An arginine near the beginning of the target chain, set in a helix with acidic residues nearby on either side, gave this site its most distinctive feature. The target was a TetR-family transcriptional regulator from Propionibacteriales, possibly just one domain of it, and the binder was a helical miniprotein of 78 residues.

The target sequence: MSSRDRWLETGLAVLADEGIKAVTIERLCDDIGLSKGSFYHHFGGAGGYHTALLAYFEERETARYVAAAEAVPAGDARARLDHLKALVAGSDDSAALERAVRAWAAQDGVAREALERIDARRIGYLQQLLVEITGRRAEAADLARIVYLVLLGSYHVLPPVPLKDVERLWTRILATT

The starting binder: MSKKSKRKRKKEKLEERLEKRDKLLEKYMKKLDKVKDPEEMYEMFEEILKEAKEKGLSNNDAQYVMYKLKKEWKKLKK

Predicted complex (target, then binder):
């Protein structure tokens, strides 16, 4: 593992547990046992680190999921969607991280712009699959937004909605179409 | 348990997880040049998912390994 990945994985863990204000150069150096010089070599400063951290979040929580769904061989869009749902359902630690990134975006323009892009990418992929499943572009666009809003809401309702309940909600929503 | 003790425990678990994930990546990276087509790549992914689970790694860890392998495999096939 590269030291760059170590800095970014540690940052996501601190972010999920304690929020963006806890993600400081000093805290990361302390947690990893690496120098500030090493940090600056990889990221150039806190701003570069924040940009890299958001990109790493997008890779880990979006690009990897899309790639996994697309790896289903000879799979139609239904099989890909089912695989994607199973992967999301198996990610029980994602809620805290997802909440933390959105809290950060509420107060920071760089994080907000990253989340706008991430939301669009997630909805776009869901829409792509639903168009292929249903053959109905306008309805698929609405369904993709509904599916995504249910997931986001599940992270923020207290207590958080269990992932198996989210899957049941998705099944009910998709069955009415 | 104190705040420092909880942070140290979490750091050790993260380091252990990342080391296991990277060992898994290294293992399959050595086999990558033998993969001829997308179906063989998917078979390797199925093995990775199974092995990751046996080693106590998450689906996210397995996805990292598969994602890195797919990117590297595309380079080899150029």
């Amino acid at each position: 593992m590269s030291s760059r990945d170590r800095w970014l994985e540690t940052g996501l863990a601190v972010l999920a547990d304690e929020g963006i204000k806890a993600v400081t150069i000093e805290r990361l150096c302390d947690d990893i046992g690496l120098s500030k010089g090493s940090f600056y070599h990889h990221f150039g400063g806190a701003g570069g680190y924040h940009t890299a951290l958001l990109a790493y979040f997008e890779e880990r929580e979006t690009a990897r999921y899309v790639a996994a769904a697309e790896a289903v061989p000879a799979g139609d869009a239904r099989a890909r969607l089912d695989h994607l749902k199973a992967l999301v359902a198996g990610s029980d630690d994602s809620a805290a991280l997802e909440r933390a990134v959105r809290a950060w975006a509420a107060q920071d323009g760089v994080a907000r712009e990253a989340l706008e892009r991430i939301d669009a990418r997630r909805i776009g992929y869901l829409q792509q699959l639903l168009v292929e499943i249903t053959g109905r572009r306008a309805e698929a666009a609405d369904l993709a937004r509904i599916v995504y809003l249910v997931l986001l809401g599940s992270y923020h309702v207290l207590p958080p909605v269990p992932l198996k309940d989210v899957e049941r909600l998705w099944t009910r929503i998709l069955a009415t179409t | 348990m104190s705040k420092k003790s909880k942070r140290k425990r979490k750091k050790e678990k993260l380091e252990e997880r990342l080391e296991k994930r990277d060992k898994l990546l290294e293992k399959y990276m050595k086999k990558l040049d033998k993969v001829k087509d997308p179906e063989e790549m998917y078979e390797m992914f199925e093995e990775i998912l199974k092995e990751a689970k046996e080693k106590g790694l998450s689906n996210n860890d397995a996805q990292y390994v598969m994602y890195k392998l797919k990117k590297e495999w595309k380079k080899l096939k150029k």

Every structure and outcome here was computed, by evaluating modelled interfaces, and none was measured. Each design made one substitution in the template, meaning the best binder so far. The first template was the starting sequence, which the model could not place on the target with confidence.

## Design 1: L18→A

According to the prediction, the L18→A variant bound the target worse than the template. Alanine removed most of a hydrophobic side chain from the binder's first helix, but neither version had a reliable pose in which to trace the loss. Leucine stayed.

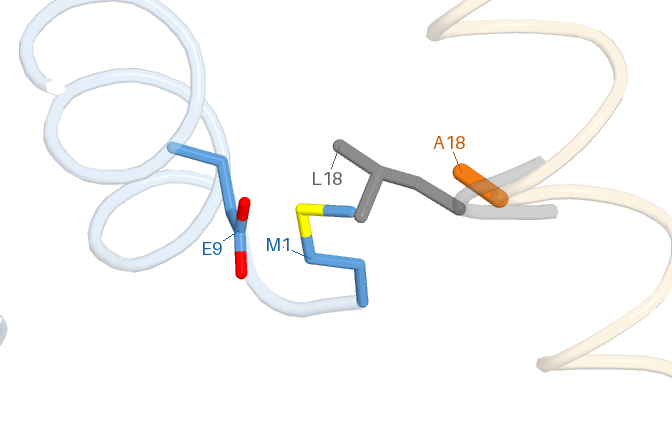
L18→A near target M1 and E9, with the old side chain in gray, the new one in orange and target residues in blue, as in all the close-ups. The close-ups each come from a single predicted structure, whose polar contacts are dashed; a bond that most other predictions lack is treated as absent in the text.

## Design 2: N60→H

In this model, N60→H appeared to leave the binder no better or worse at binding. An imidazole ring replaced a small amide in the third helix, and the binder's placement remained uncertain. The template was unchanged.

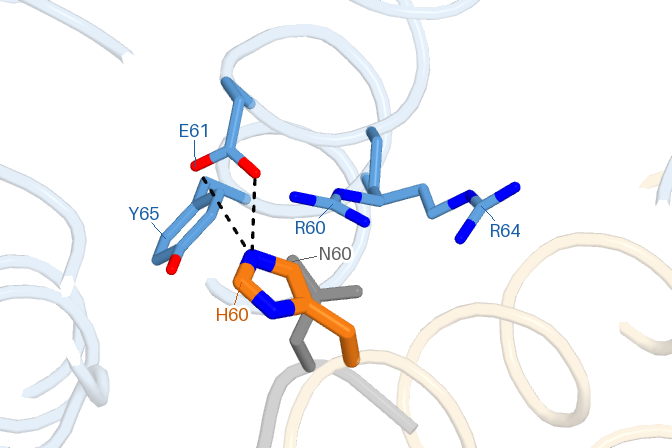
N60→H with target R60, E61, R64 and Y65.

## Design 3: N60→D

The N60→D variant was predicted to bind less avidly than the template, and was set aside. Aspartate kept asparagine's shape while adding a negative charge and removing a hydrogen-bond donor. Since histidine, which can donate, had been tolerated, either difference might have mattered, though no dependable pose could confirm it.

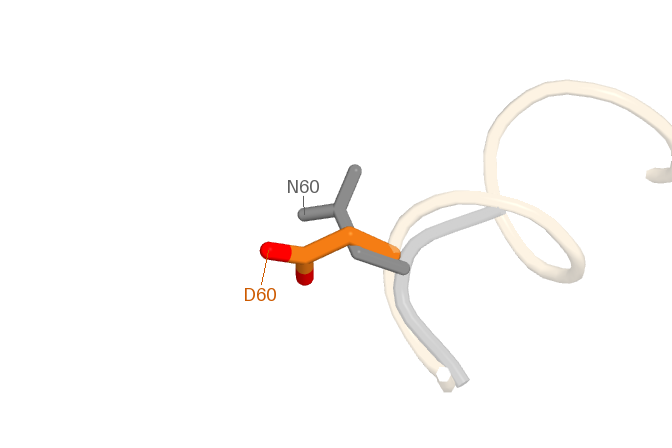
N60→D, with the old binder laid onto the new pose and no target residue close enough to draw.

## Design 4: L18→I

Against the target, the L18→I variant performed worse than the template in the prediction. Isoleucine is as large as leucine but branches next to the backbone, which suits a helix less well. With no trustworthy contacts, that explanation was only a guess. Leucine stayed again.

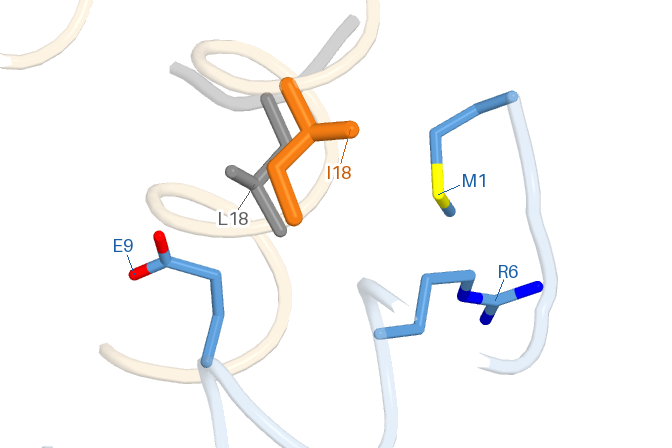
L18→I beside target M1, R6 and E9.

## Design 5: K4→V

The prediction had the K4→V variant binding no differently from the template. Removing a positive charge near the binder's N-terminus left the pose unresolved, and the substitution was not kept.

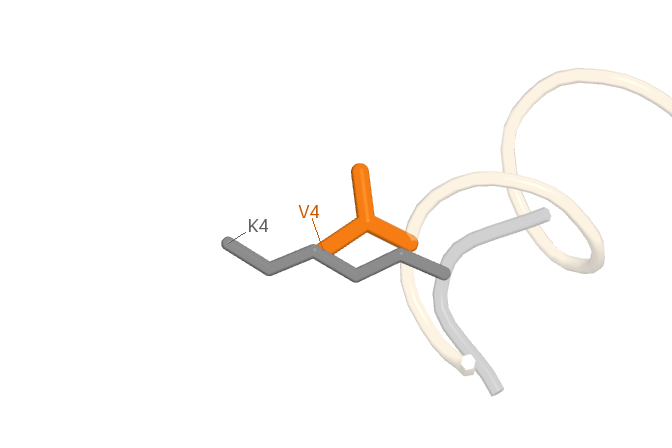
K4→V, with no target residue near enough to show.

## Design 6: R7→D

R7→D appeared to make the binder worse at binding in this model. It turned a long, positive side chain in the first helix into a short, negative one. Neither version docked convincingly, so the cause was unclear, and arginine remained.

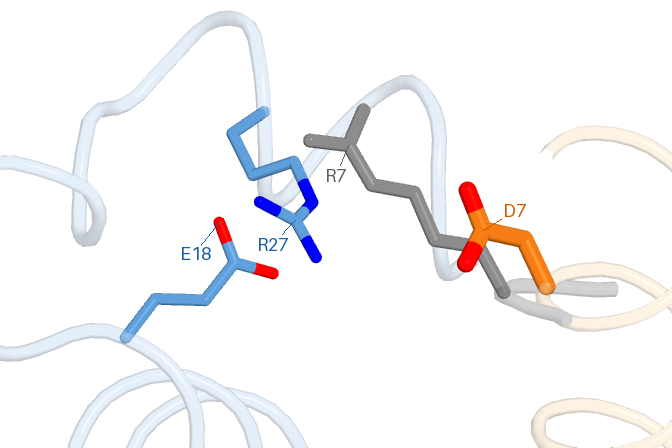
R7→D with target E18 and R27.

## Design 7: E19→D

The E19→D variant was expected to bind more avidly than the template. Where there had been no reliable pose, one now emerged, with D19 on the binder's first helix forming a salt bridge to target R6. Both acids carry the same charge, so the shorter side chain presumably presented it in a better position. This design became the template.

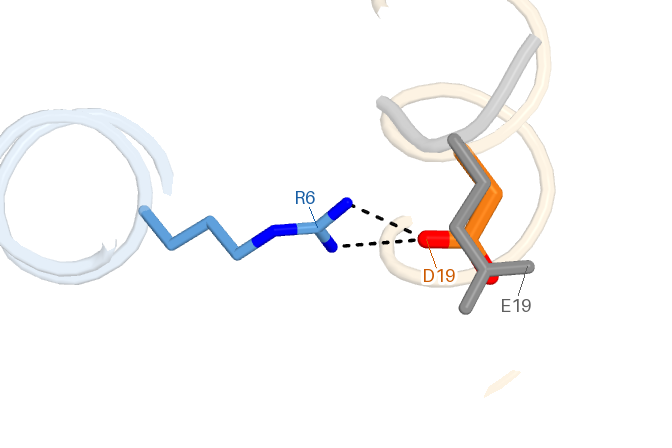
E19→D beside target R6.

## Design 8: R7→E

In the computation, the R7→E variant performed far worse than the new template. Binder R7 had formed a salt bridge with target E18 and lain against target R27, despite their shared charge. With glutamate, the pose became unreliable. Both acids tried here had failed, perhaps because they put a negative charge near target E18. R7 was retained.

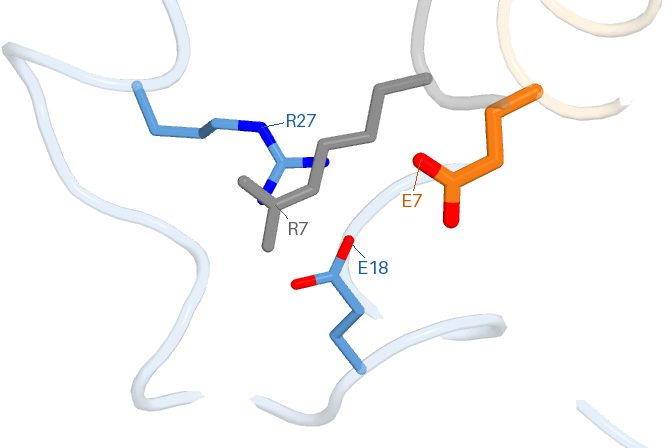
R7→E near target E18 and R27.

## Design 9: L14→T

According to the prediction, L14→T weakened binding greatly. Leucine in the first helix had rested against target T10, and the variant could no longer be placed with confidence. Threonine, smaller, more polar and less favorable in a helix, probably gave up that packing. It was discarded.

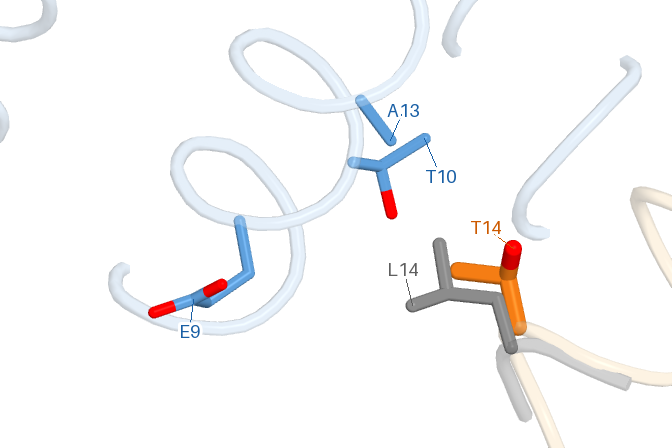
L14→T facing target E9, T10 and A13.

## Design 10: L25→I

In this model, L25→I appeared to leave the binder much worse at binding. L25, further along the first helix, had made no consistent contact with the target, yet the variant lost its defined pose. The contacts did not explain this; isoleucine may have disturbed the binder's own fold. The template stood.

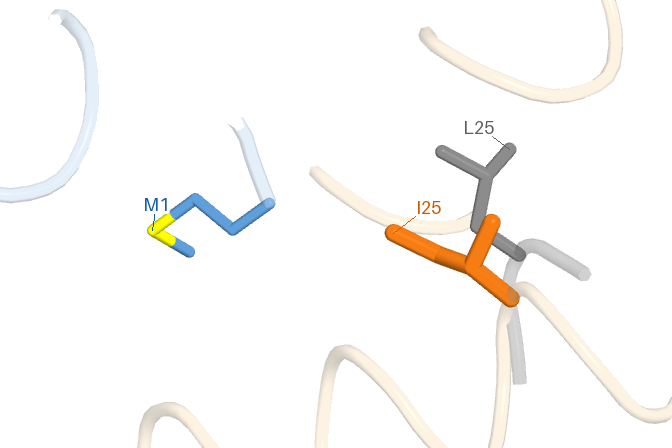
L25→I near target M1.

## Design 11: E39→D

The E39→D variant was expected to bind far less avidly than the template. E39, in the second helix, had leaned on P73 in a target loop, and with aspartate no reliable pose remained. The same shortening had helped at position 19, but here the extra carbon may have been needed to reach the proline. Glutamate stayed.

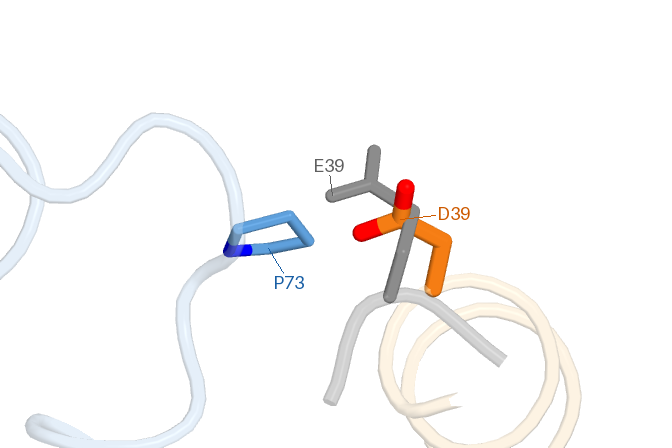
E39→D beside target P73.

## Design 12: L49→F

Against the target, the L49→F variant was predicted to perform far better than the template. Leucine in the second helix had had no regular target partner, whereas phenylalanine reached target L87. Binder M66, in the third helix, also settled against target A67 and A68. The larger ring plausibly filled a hydrophobic gap and seated both helices more closely. F49 joined D19 in the template.

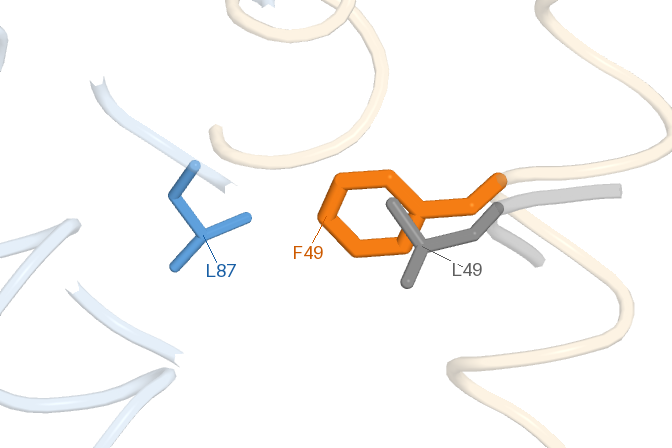
L49→F with target L87.

## Design 13: L18→R

The prediction had the L18→R variant binding far worse than the template. Leucine had been nestled against target M1, R6 and E9, and arginine left the pose uncertain. Although E9 offered an opposite charge, crowding a positive group beside target R6 may have cost more. The substitution was dropped.

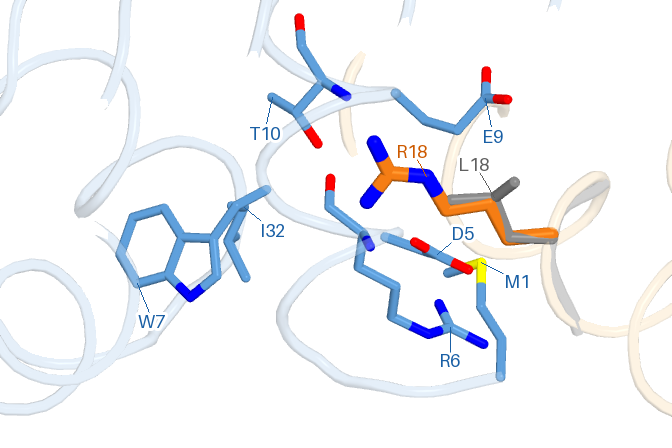
L18→R, with the variant laid onto the earlier design's pose, among target residues including M1, D5, R6 and E9.

## Design 14: Q63→L

In this model, Q63→L appeared to improve binding. Glutamine in the third helix had packed against target R64 and Y65; leucine did the same and also touched L87, suggesting that this spot preferred a nonpolar group.

Nearby, binder S58 gained a hydrogen bond to target D92, and binder N59 one to the backbone of L87. Hydrogen bonds were lost from binder K11 to the backbone of target D30 and from binder Y64 to target D5. L63 was carried forward.

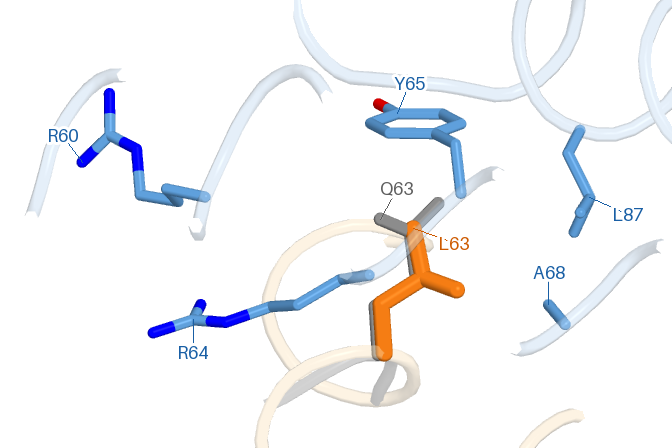
Q63→L among target R60, R64, Y65, A68 and L87.

## Design 15: L18→M

The L18→M variant was expected to bind more avidly than the template. In this template, leucine had touched target M1 and E9, while methionine lay along R6 and E9. Binder Y64 regained its hydrogen bond to target D5, and binder R21 no longer sat close to the like-charged target R64.

Methionine's long, flexible, neutral chain may have fitted where alanine was too small, isoleucine too stiffly branched and arginine charged, although the first two had been tested on the starting sequence. M18 entered the template.

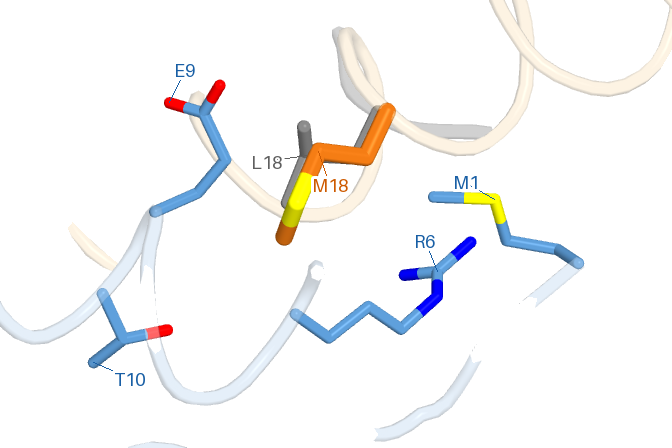
L18→M against target M1, R6, E9 and T10.

## Design 16: D19→P

The D19→P variant performed far worse than the template in the prediction. Proline gave up the salt bridge to target R6 and found no lasting contact of its own. Binder M18 picked up target M1, but salt bridges from binder D22 to R6 and from binder R17 to target D92 disappeared, as did N59's hydrogen bond to L87. Proline probably both removed a useful charge and distorted the helix, so aspartate stayed.

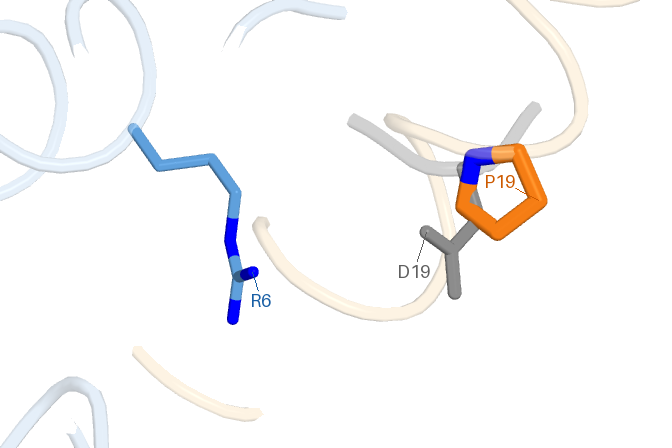
D19→P beside target R6.

## What the predictions favored

The best design came from design 15 and combined E19→D, L49→F, Q63→L and L18→M. It was predicted to bind far better than the start, with a confidently modelled interface.

Its sequence: MSKKSKRKRKKEKLEERMDKRDKLLEKYMKKLDKVKDPEEMYEMFEEIFKEAKEKGLSNNDALYVMYKLKKEWKKLKK

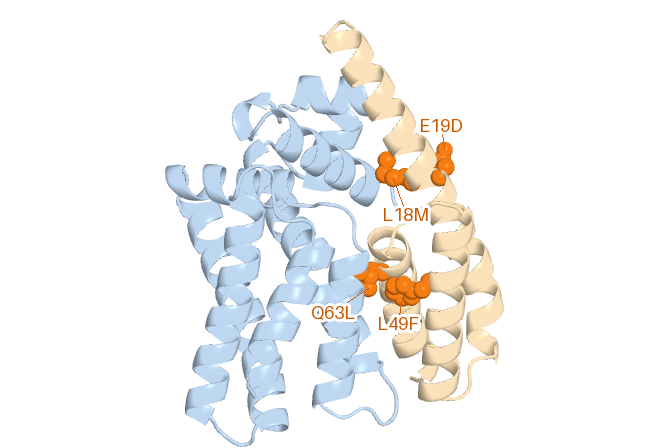
The final complex, with the target in pale blue, the binder in pale orange and side chains differing from the start as orange spheres.

Around target R6, the predictions favored a short acid at binder position 19, accompanied by D22, and a flexible, neutral methionine at 18. Basic binder residues met the surrounding target acids: K10 paired with D17, R17 with D92, R21 with E9 and K68 with D5, though none of these was tested by substitution.

On the more hydrophobic patch, the predictions favored an aromatic ring at 49 against target L87 and leucine at 63 against target R64 and Y65. Binder Y42, F45, M66 and Y67 covered the alanine-rich target helix, while binder S58, N59 and N60 made hydrogen bonds around target Y65, L87 and D92.

The models argued against acids at binder positions 7 and 60, proline at 19, and alanine, isoleucine or arginine at 18. They also favored leaving L14, L25 and E39 in place, since even modest changes there had cost the binder its predicted pose.